The binder covers a largely helical surface of a LexA repressor DNA-binding domain-containing protein from Domibacillus, where charged side chains lie beside hydrophobic ones. The binder is an antibody Fv with a heavy chain (HC) and a light chain (LC). All structures and binding changes here are computed, and none is confirmed by measurement.

Target: MLKQLSARQQKMLLYINEFVRTKNYPPTIREIGEAVELKSASTVKGHLDRLKESGYVTWEDRKPRTLRVTEKFIL

Starting design: VH: QVQLVQSGAEVKKPGESVKVSCKASGYTFTDYTMHWVRQAPGQGLEWMGWIIPNNGETQYNEKFKGRVTITADKSTSTAYMELSSLRSEDTAVYYCARYHIDDNYWGQGTTVTVSS VL: DIQMTQSPSSLSASVGDRVTITCKASQNILSLLAWYQQKPGKAPKLLISSANTLQSGVPSRFSGSGSGTDFTLTISSLQPEDFATYFCQQLIKTTWTFGQGTKVEIK

A model of the two together, with the target as the first chain:
């Protein structure tokens, strides 16, 4: 189950989780991209969409700054 | 640029307490979790706990149950670790470390010696 | 808790040798492993994050590999400044655990 995530996706999840834990709001697409060395915002968004489909992240489409990592990743 | 500067060496007797400080500079103190780790002479690294300075949330290693208290003062960008009911086996170098997935920084260490 | 087991606990090597240190996690930690170097009287220095990402300023003779439970730190050609103790650390949980350490000594 956990082997289905790429190394970059694993780093994304850890980065998002720590950012939300410490700052109480999610990082931007740009901040995520910089943390995992992806320059394209569309590439970052594509990864986030796939992580949401797999149940590792969630957000509310109509509410800004609601991105968070779910308990599926955090054991 | 990032610096974690710890308080000086301490010599204590069994049963006493010690409080080690860790002053952070060069980054936004409230943006990062602060960890405490110790290392007994000739031994490995042992995690003691963490604090999120922004909200004061902590988690501790069960080994120290009730003996360790970690705090943070946002106004001075300083984290503290207090260990009570000291024993000779608590003799160690105590480190603060700022967590970041690619960029951990460690304080210089504080030697605490517990002897009769 | 996730136990981290290193091997060997110590080794003797000569300048120019290829050195390999292994770290085994008691459960799957993905690629979320760090390697540290520690010299006597000094704080640990982060060498490698995320199993294989070399930190800025760390010489390219250091490399890391592995995922899941089995990880390796390699020094391709040992230099005099590389005689130190090396530790692995899992980062999948916020409750840190470290390997016991591997002391690399001059032969």
């Amino acid at each position: 189950m956990l082997k289905q995530l790429s190394a970059r996706q694993q780093k994304m999840l850890l980065y998002i989780n720590e950012f939300v834990r410490t700052k109480n709001y999610p990082p931007t697409i740009r901040e995520i991209g910089e943390a995992v060395e992806l320059k394209s915002a569309s590439t970052v968004k594509g990864h986030l969409d796939r992580l949401k489909e797999s149940g590792y992240v969630t957000w509310e489409d109509r509410k800004p700054r609601t991105l968070r990592v779910t308990e599926k990743f955090i054991l | 640029q990032v610096q974690l500067v710890q308080s000086g060496a301490e010599v204590k007797k069994p049963g006493e307490s010690v409080k080690v400080s860790c002053k952070a500079s060069g980054y936004t103190f409230t943006d990062y979790t602060m960890h405490w780790v110790r290392q007994a002479p000739g031994q490995g690294l042992e995690w003691m706990g963490w604090i999120i300075p922004n909200n004061g949330e902590t988690q501790y290693n069960e080994k120290f149950k009730g003996r360790v208290t970690i705090t943070a003062d946002k106004s001075t960008s300083t984290a503290y670790m207090e260990l009570s009911s000291l024993r000779s086996e608590d003799t160690a170098v105590y480190y603060c470390a700022r967590y970041h997935i690619d960029d951990n920084y460690w304080g210089q260490g504080t030697t605490v010696t517990v002897s009769s | 808790d996730i136990q981290m087991t290193q091997s060997p606990s110590s080794l003797s090597a000569s300048v120019g040798d290829r050195v390999t240190i292994t770290c085994k996690a008691s459960q799957n930690i993905l690629s979320l492993l760090a390697w540290y170097q520690q010299k006597p009287g000094k704080a640990p220095k982060l060498l490698i994050s995320s199993a294989n990402t070399l930190q800025s300023g760390v010489p390219s003779r250091f490399s890391g590999s592995g995922s899941g439970t089995d990880f390796t730190l390699t020094i391709s050609s040992l230099q005099p400044e590389d005689f130190a103790t090396y530790f692995c650390q899992q980062l999948i949980k916020t409750t840190w655990t470290f390997g016991q350490g591997t002391k690399v000594e001059i032969k």

Numbering is sequential along each chain, and residues without HC or LC belong to the target. Each candidate modifies the running best, initially the starting design.

## Candidate 1

LC T94, in CDR-L3, rests against R21. Introduced into the running best, LC T94D produces a predicted loss in binding. The aspartate forms a salt bridge with R21, while LC L30 loses contact with L2. An exposed charge pair may not repay the cost of displacing water.

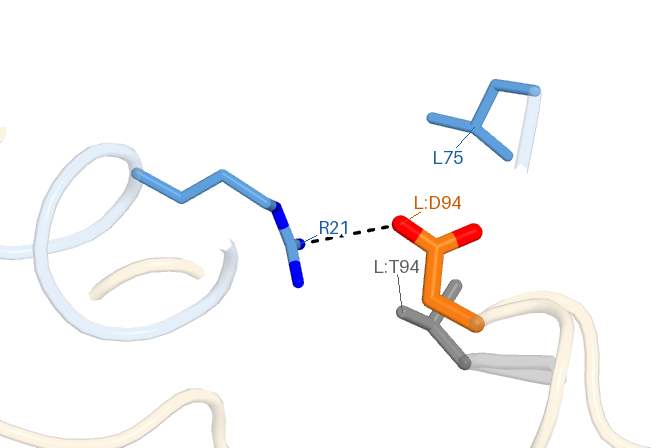
LC T94D near R21, with the old side chain gray, the new one orange and target residues blue. Throughout, dashed lines are the polar contacts of just the one model drawn; the description keeps to bonds found in a majority of the models.

## Candidate 2

LC L30, in CDR-L1, touches L2, Q10 and F73, and LC T94 meets R21. For LC L30S + LC T94D, the predicted call is much worse. No reliable pose emerges. The loss exceeds that of LC T94D alone, suggesting that serine gives up useful hydrophobic contact.

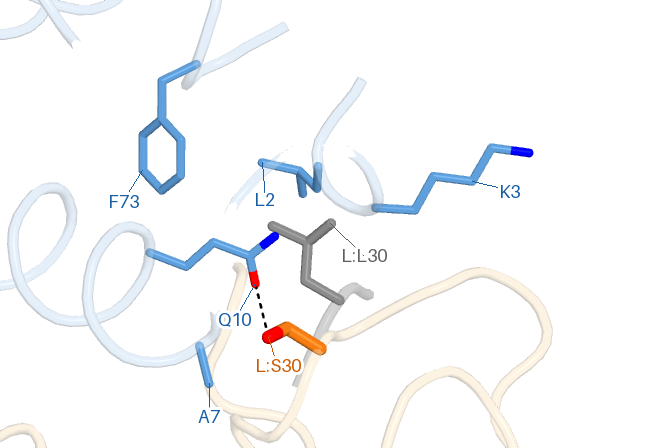
LC L30S near L2, Q10 and F73.

## Candidate 3

HC D31, in CDR-H1, salt-bridges K23 and hydrogen-bonds to T22 through its backbone; LC L30 touches L2, Q10 and F73. With HC D31Y + LC L30S in place, modelled engagement is worse than for the running best. The pose is uncertain, and either the missing charge or the smaller side chain could be responsible.

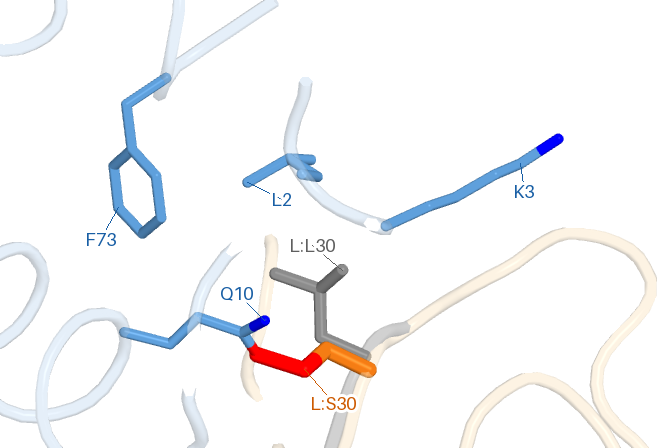
LC L30S beside L2, Q10 and F73.

## Candidate 4

HC T33, in CDR-H1, hydrogen-bonds to E18. The predicted outcome of HC T33H is a large loss. No dependable pose is found; the ring may be too bulky to reproduce threonine's short hydrogen bond.

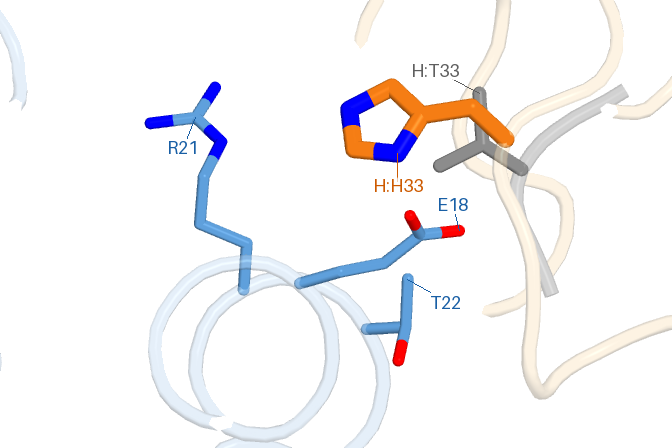
HC T33H near E18, R21 and T22.

## Candidate 5

HC W50, in CDR-H2, grazes R21, and HC D102, in CDR-H3, salt-bridges K11. Introducing HC W50E + HC D102K produces a predicted loss in binding. The pose is unresolved. Lysine facing K11 could be repulsive, but removing the tryptophan may also matter.

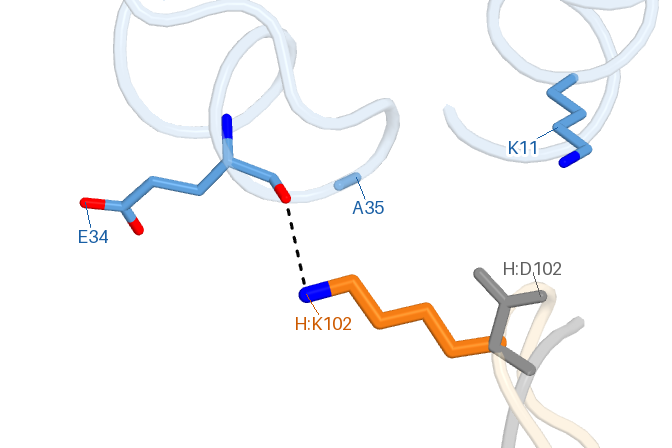
HC D102K near K11, E34 and A35.

## Candidate 6

HC T33I replaces the threonine that hydrogen-bonds to E18. The computed call is much worse. The model offers no trustworthy pose. Isoleucine keeps threonine's branching but is larger and lacks the hydroxyl, so polarity and close fit probably both count.

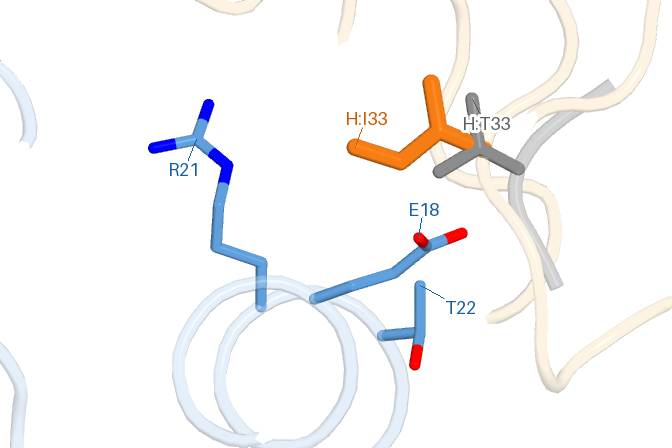
HC T33I beside E18, R21 and T22.

## Candidate 7

HC I101, in CDR-H3, lies against K11 and L14, while LC N52, in CDR-L2, has no stable contact. With HC I101V + LC N52Y in place, predicted engagement is far worse. Placement is uncertain. Valine may fall short of L14, though the tyrosine's effect cannot be separated.

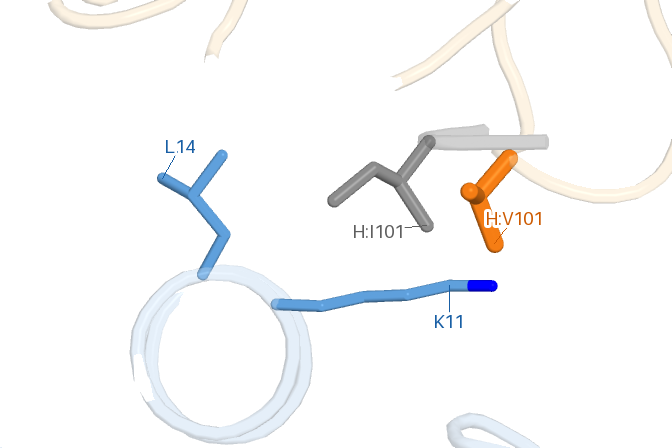
HC I101V near K11 and L14, overlaid on the earlier pose.

## Candidate 8

HC N54, in CDR-H2, hydrogen-bonds to the T22 backbone, and LC N28, in CDR-L1, brushes L2 and K3. The modelled outcome of HC N54T + LC N28M is a large loss. No convincing pose results. Threonine may miss the backbone that asparagine reaches, but neither substitution is tested alone.

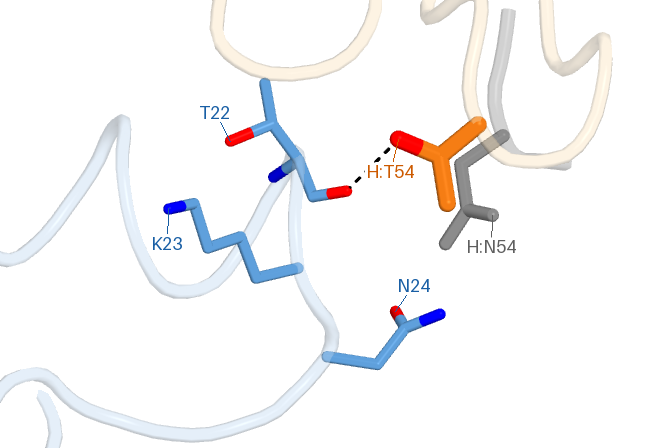
HC N54T near T22, K23 and N24.

## Candidate 9

HC D102 pairs with K11, and LC L30 touches L2, Q10 and F73. Introducing HC D102E + LC L30W produces a predicted gain in binding, and both are carried forward.

Glutamate keeps the salt bridge and also lies along K11. Tryptophan retains leucine's partners and adds L5 and Y56, while LC I92 gains F73 and LC K93 gains I74. The broad ring plausibly fills this hydrophobic patch better, although the credit belongs to the pair.

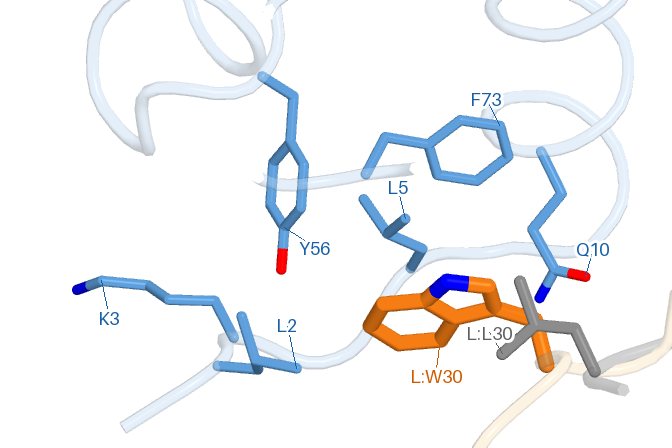
LC L30W among L2, L5, Q10, Y56 and F73.

## Candidate 10

HC Y99, in CDR-H3, has no persistent contact in the running best; LC S31, in CDR-L1, hydrogen-bonds to Q10 through its backbone. For HC Y99A + LC S31T, the predicted call is much worse. The pose is unreliable, and the earlier contacts do not explain the loss. The tyrosine may support its loop.

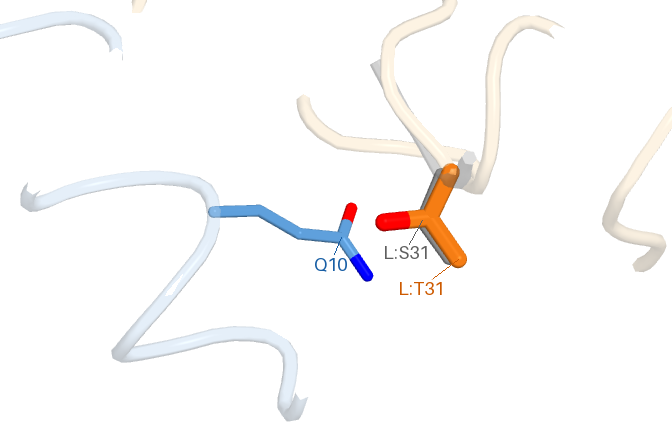
LC S31T near Q10, overlaid on the earlier pose.

## Candidate 11

HC T33 now hydrogen-bonds to E18 and R21, and LC T94 touches R21. With HC T33N + LC T94D in place, computed engagement is far worse. Asparagine bonds to T22 instead, while HC D31 and HC N54 lose their hydrogen bonds to it. The aspartate again salt-bridges R21, apparently too little to offset the disrupted network.

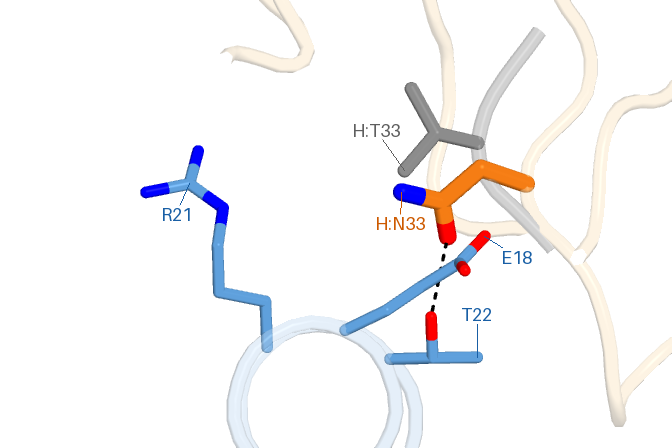
HC T33N near E18, R21 and T22.

## Candidate 12

HC Y32, in CDR-H1, only skims T22. The predicted outcome of HC Y32W is an improvement, and it joins the running best.

Tryptophan settles against Y15 and E18, and the HC T33 backbone gains a hydrogen bond to E18. Some close contacts fade: HC D31 with K23, HC H100 with Y15, and HC I101 with K11. The larger ring's coverage of the helix probably outweighs them.

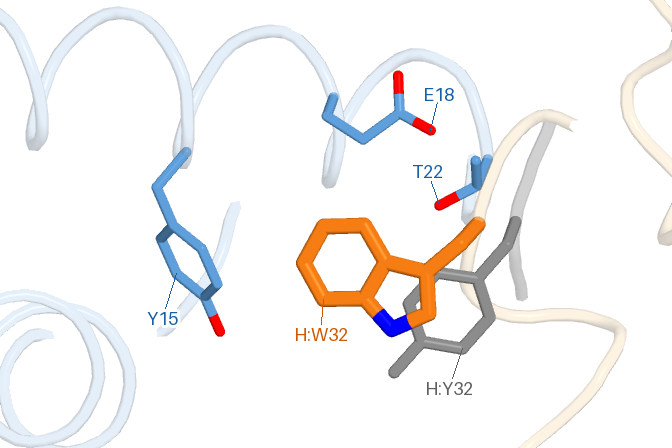
HC Y32W near Y15, E18 and T22.

## Candidate 13

HC T33 hydrogen-bonds to E18 and R21, while LC N28 has no lasting contact. Introducing HC T33R + LC N28W produces a predicted loss in binding. Arginine salt-bridges E18 but brings positive charge near R21, and tryptophan merely grazes L2. HC E57 gains a salt bridge with R21, but LC T94 loses R21 and LC I92 loses F73. A compact, neutral hydroxyl seems better suited to these oppositely charged neighbours.

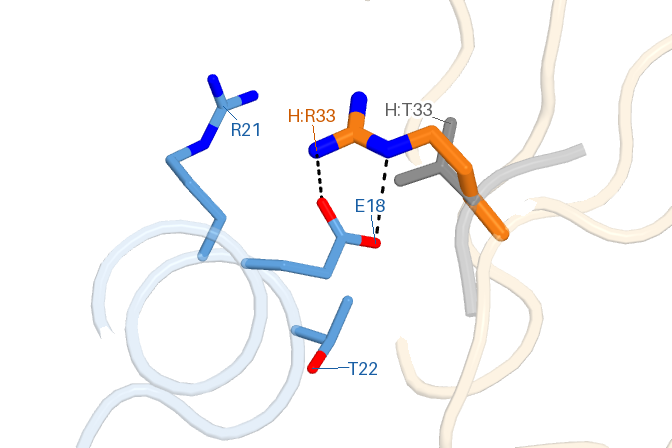
HC T33R near E18, R21 and T22.

## Candidate 14

HC Y99 now leans on E18, while LC N28 remains without a steady partner. For HC Y99I + LC N28E, the modelled call is worse. Neither new side chain holds a target contact. HC H100 gains L14 and E18, but HC W32 and HC I101 lose Y15, and LC L32 loses F73. The tyrosine may help organize its neighbours.

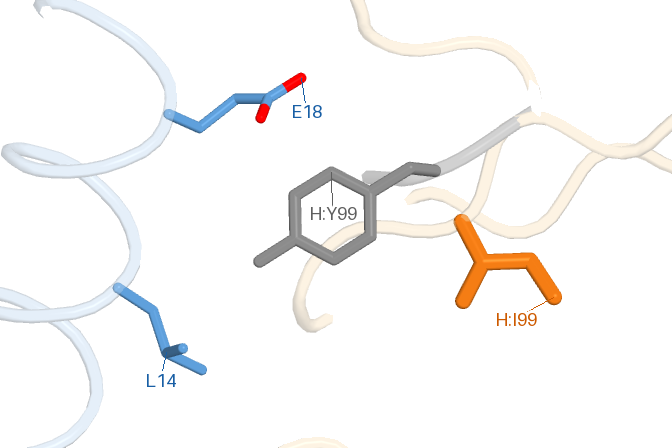
HC Y99I near L14 and E18.

## Candidate 15

HC I101 touches L14 and Y15, and LC W30 covers L5, Q10, Y56 and F73. With HC I101W + LC W30M in place, predicted engagement is far worse. The pose shifts. The new tryptophan adds K11, but methionine reaches only L2 and Y56; HC W32 loses Y15 and HC Y99 loses E18. Added bulk at one site and reduced coverage at the other may together unseat the binder.

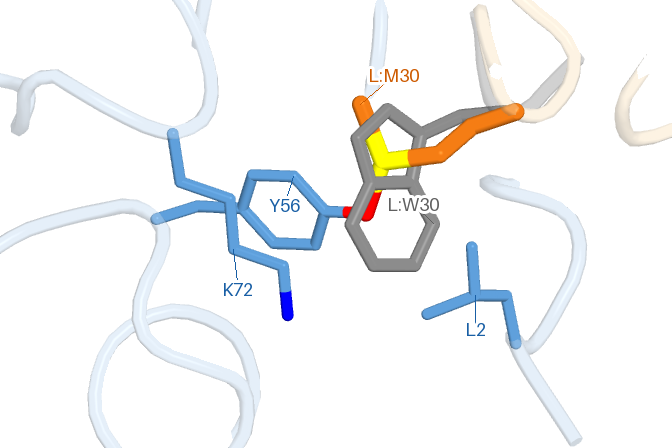
LC W30M near L2, Y56 and K72, with the old binder overlaid on the new pose.

## Candidate 16

HC I52, in CDR-H2, rests against R21 and T22, and LC W30 spans L5, Q10, Y56 and F73. The computed outcome of HC I52Y + LC W30M is a large loss. No pose is well supported. Methionine recurs in a weaker design, hinting that the ring matters, though tyrosine could also crowd R21.

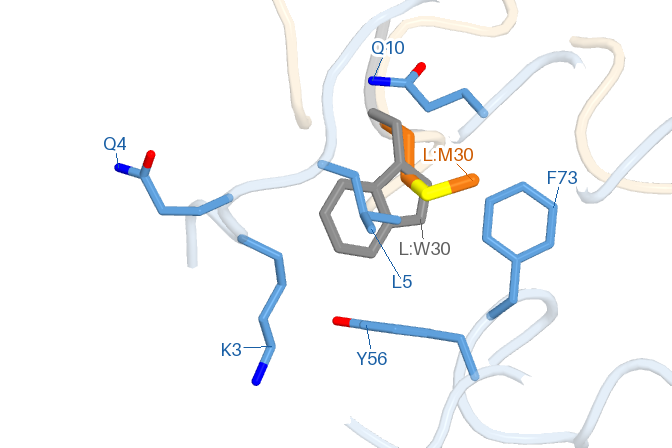
LC W30M near L5, Q10, Y56 and F73, overlaid on the earlier pose.

## Candidate 17

LC W30 and LC I92, the latter in CDR-L3, both contact F73. Introducing LC W30A + LC I92V produces a large predicted loss in binding. The binder cannot be placed reliably. Shrinking both side chains probably leaves the hydrophobic patch underfilled.

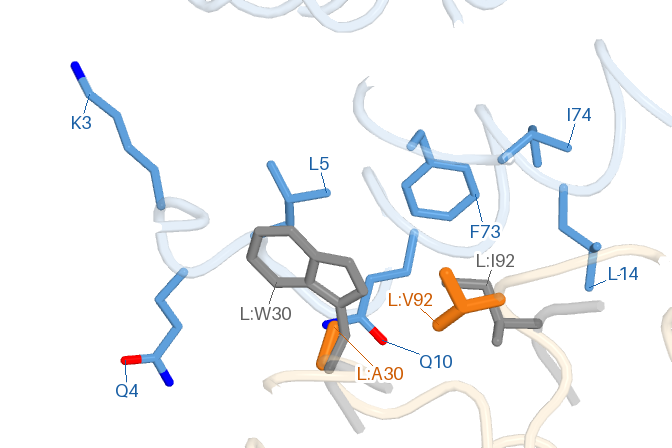
LC W30A + LC I92V near L5, Q10, F73 and I74.

## Candidate 18

LC I92 touches F73, and LC T94 touches R21. For LC I92L + LC T94Y, the predicted call is better, and both are kept. Leucine reaches I74 as well as F73. Tyrosine lies against E18 and R21 and hydrogen-bonds to both, offering surface and a neutral hydroxyl where aspartate offered charge. Either substitution may contribute.

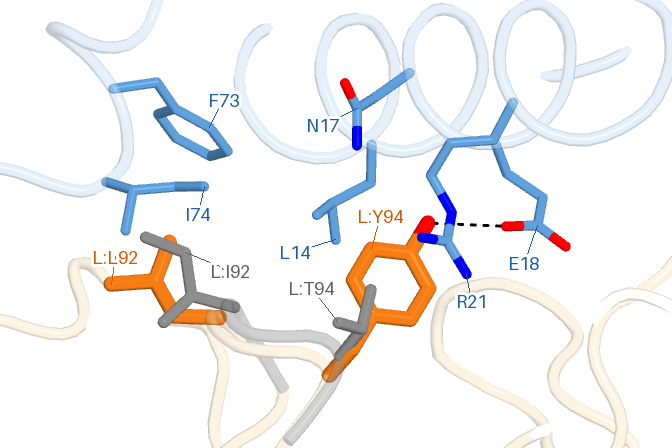
LC I92L + LC T94Y near E18, R21, F73 and I74.

## The resulting design

The overall best carries HC Y32W + HC D102E + LC L30W + LC I92L + LC T94Y. Its modelled interface is confident, and it is predicted to bind far better than the start.

Final design: VH: QVQLVQSGAEVKKPGESVKVSCKASGYTFTDWTMHWVRQAPGQGLEWMGWIIPNNGETQYNEKFKGRVTITADKSTSTAYMELSSLRSEDTAVYYCARYHIEDNYWGQGTTVTVSS VL: DIQMTQSPSSLSASVGDRVTITCKASQNIWSLLAWYQQKPGKAPKLLISSANTLQSGVPSRFSGSGSGTDFTLTISSLQPEDFATYFCQQLLKYTWTFGQGTKVEIK

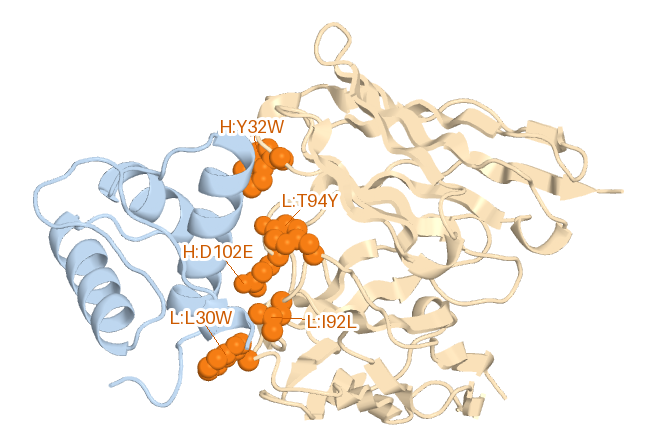
The final complex, with the target pale blue, the binder pale orange and the substituted side chains as orange spheres.

The predictions favor generous hydrophobic coverage of L5, Y56, F73 and I74, supplied by LC W30, LC L32 and LC L92. Along the helix, they favor a broad ring at HC 32 against Y15 and E18, isoleucine at HC 101 against L14, and tyrosine at HC 99.

At E18 and R21, they favor neutral hydroxyls: compact threonine at HC 33 and aromatic tyrosine at LC 94. HC D31, HC I52 and HC N54 hold the region around T22 and K23, though each is changed only alongside another substitution. An acid at HC 102 appears preferable to lysine, but its K11 salt bridge is absent from the final model.

The predictions argue against replacing HC T33, shrinking LC 30, or adding charge beside E18 and R21 merely to gain a salt bridge.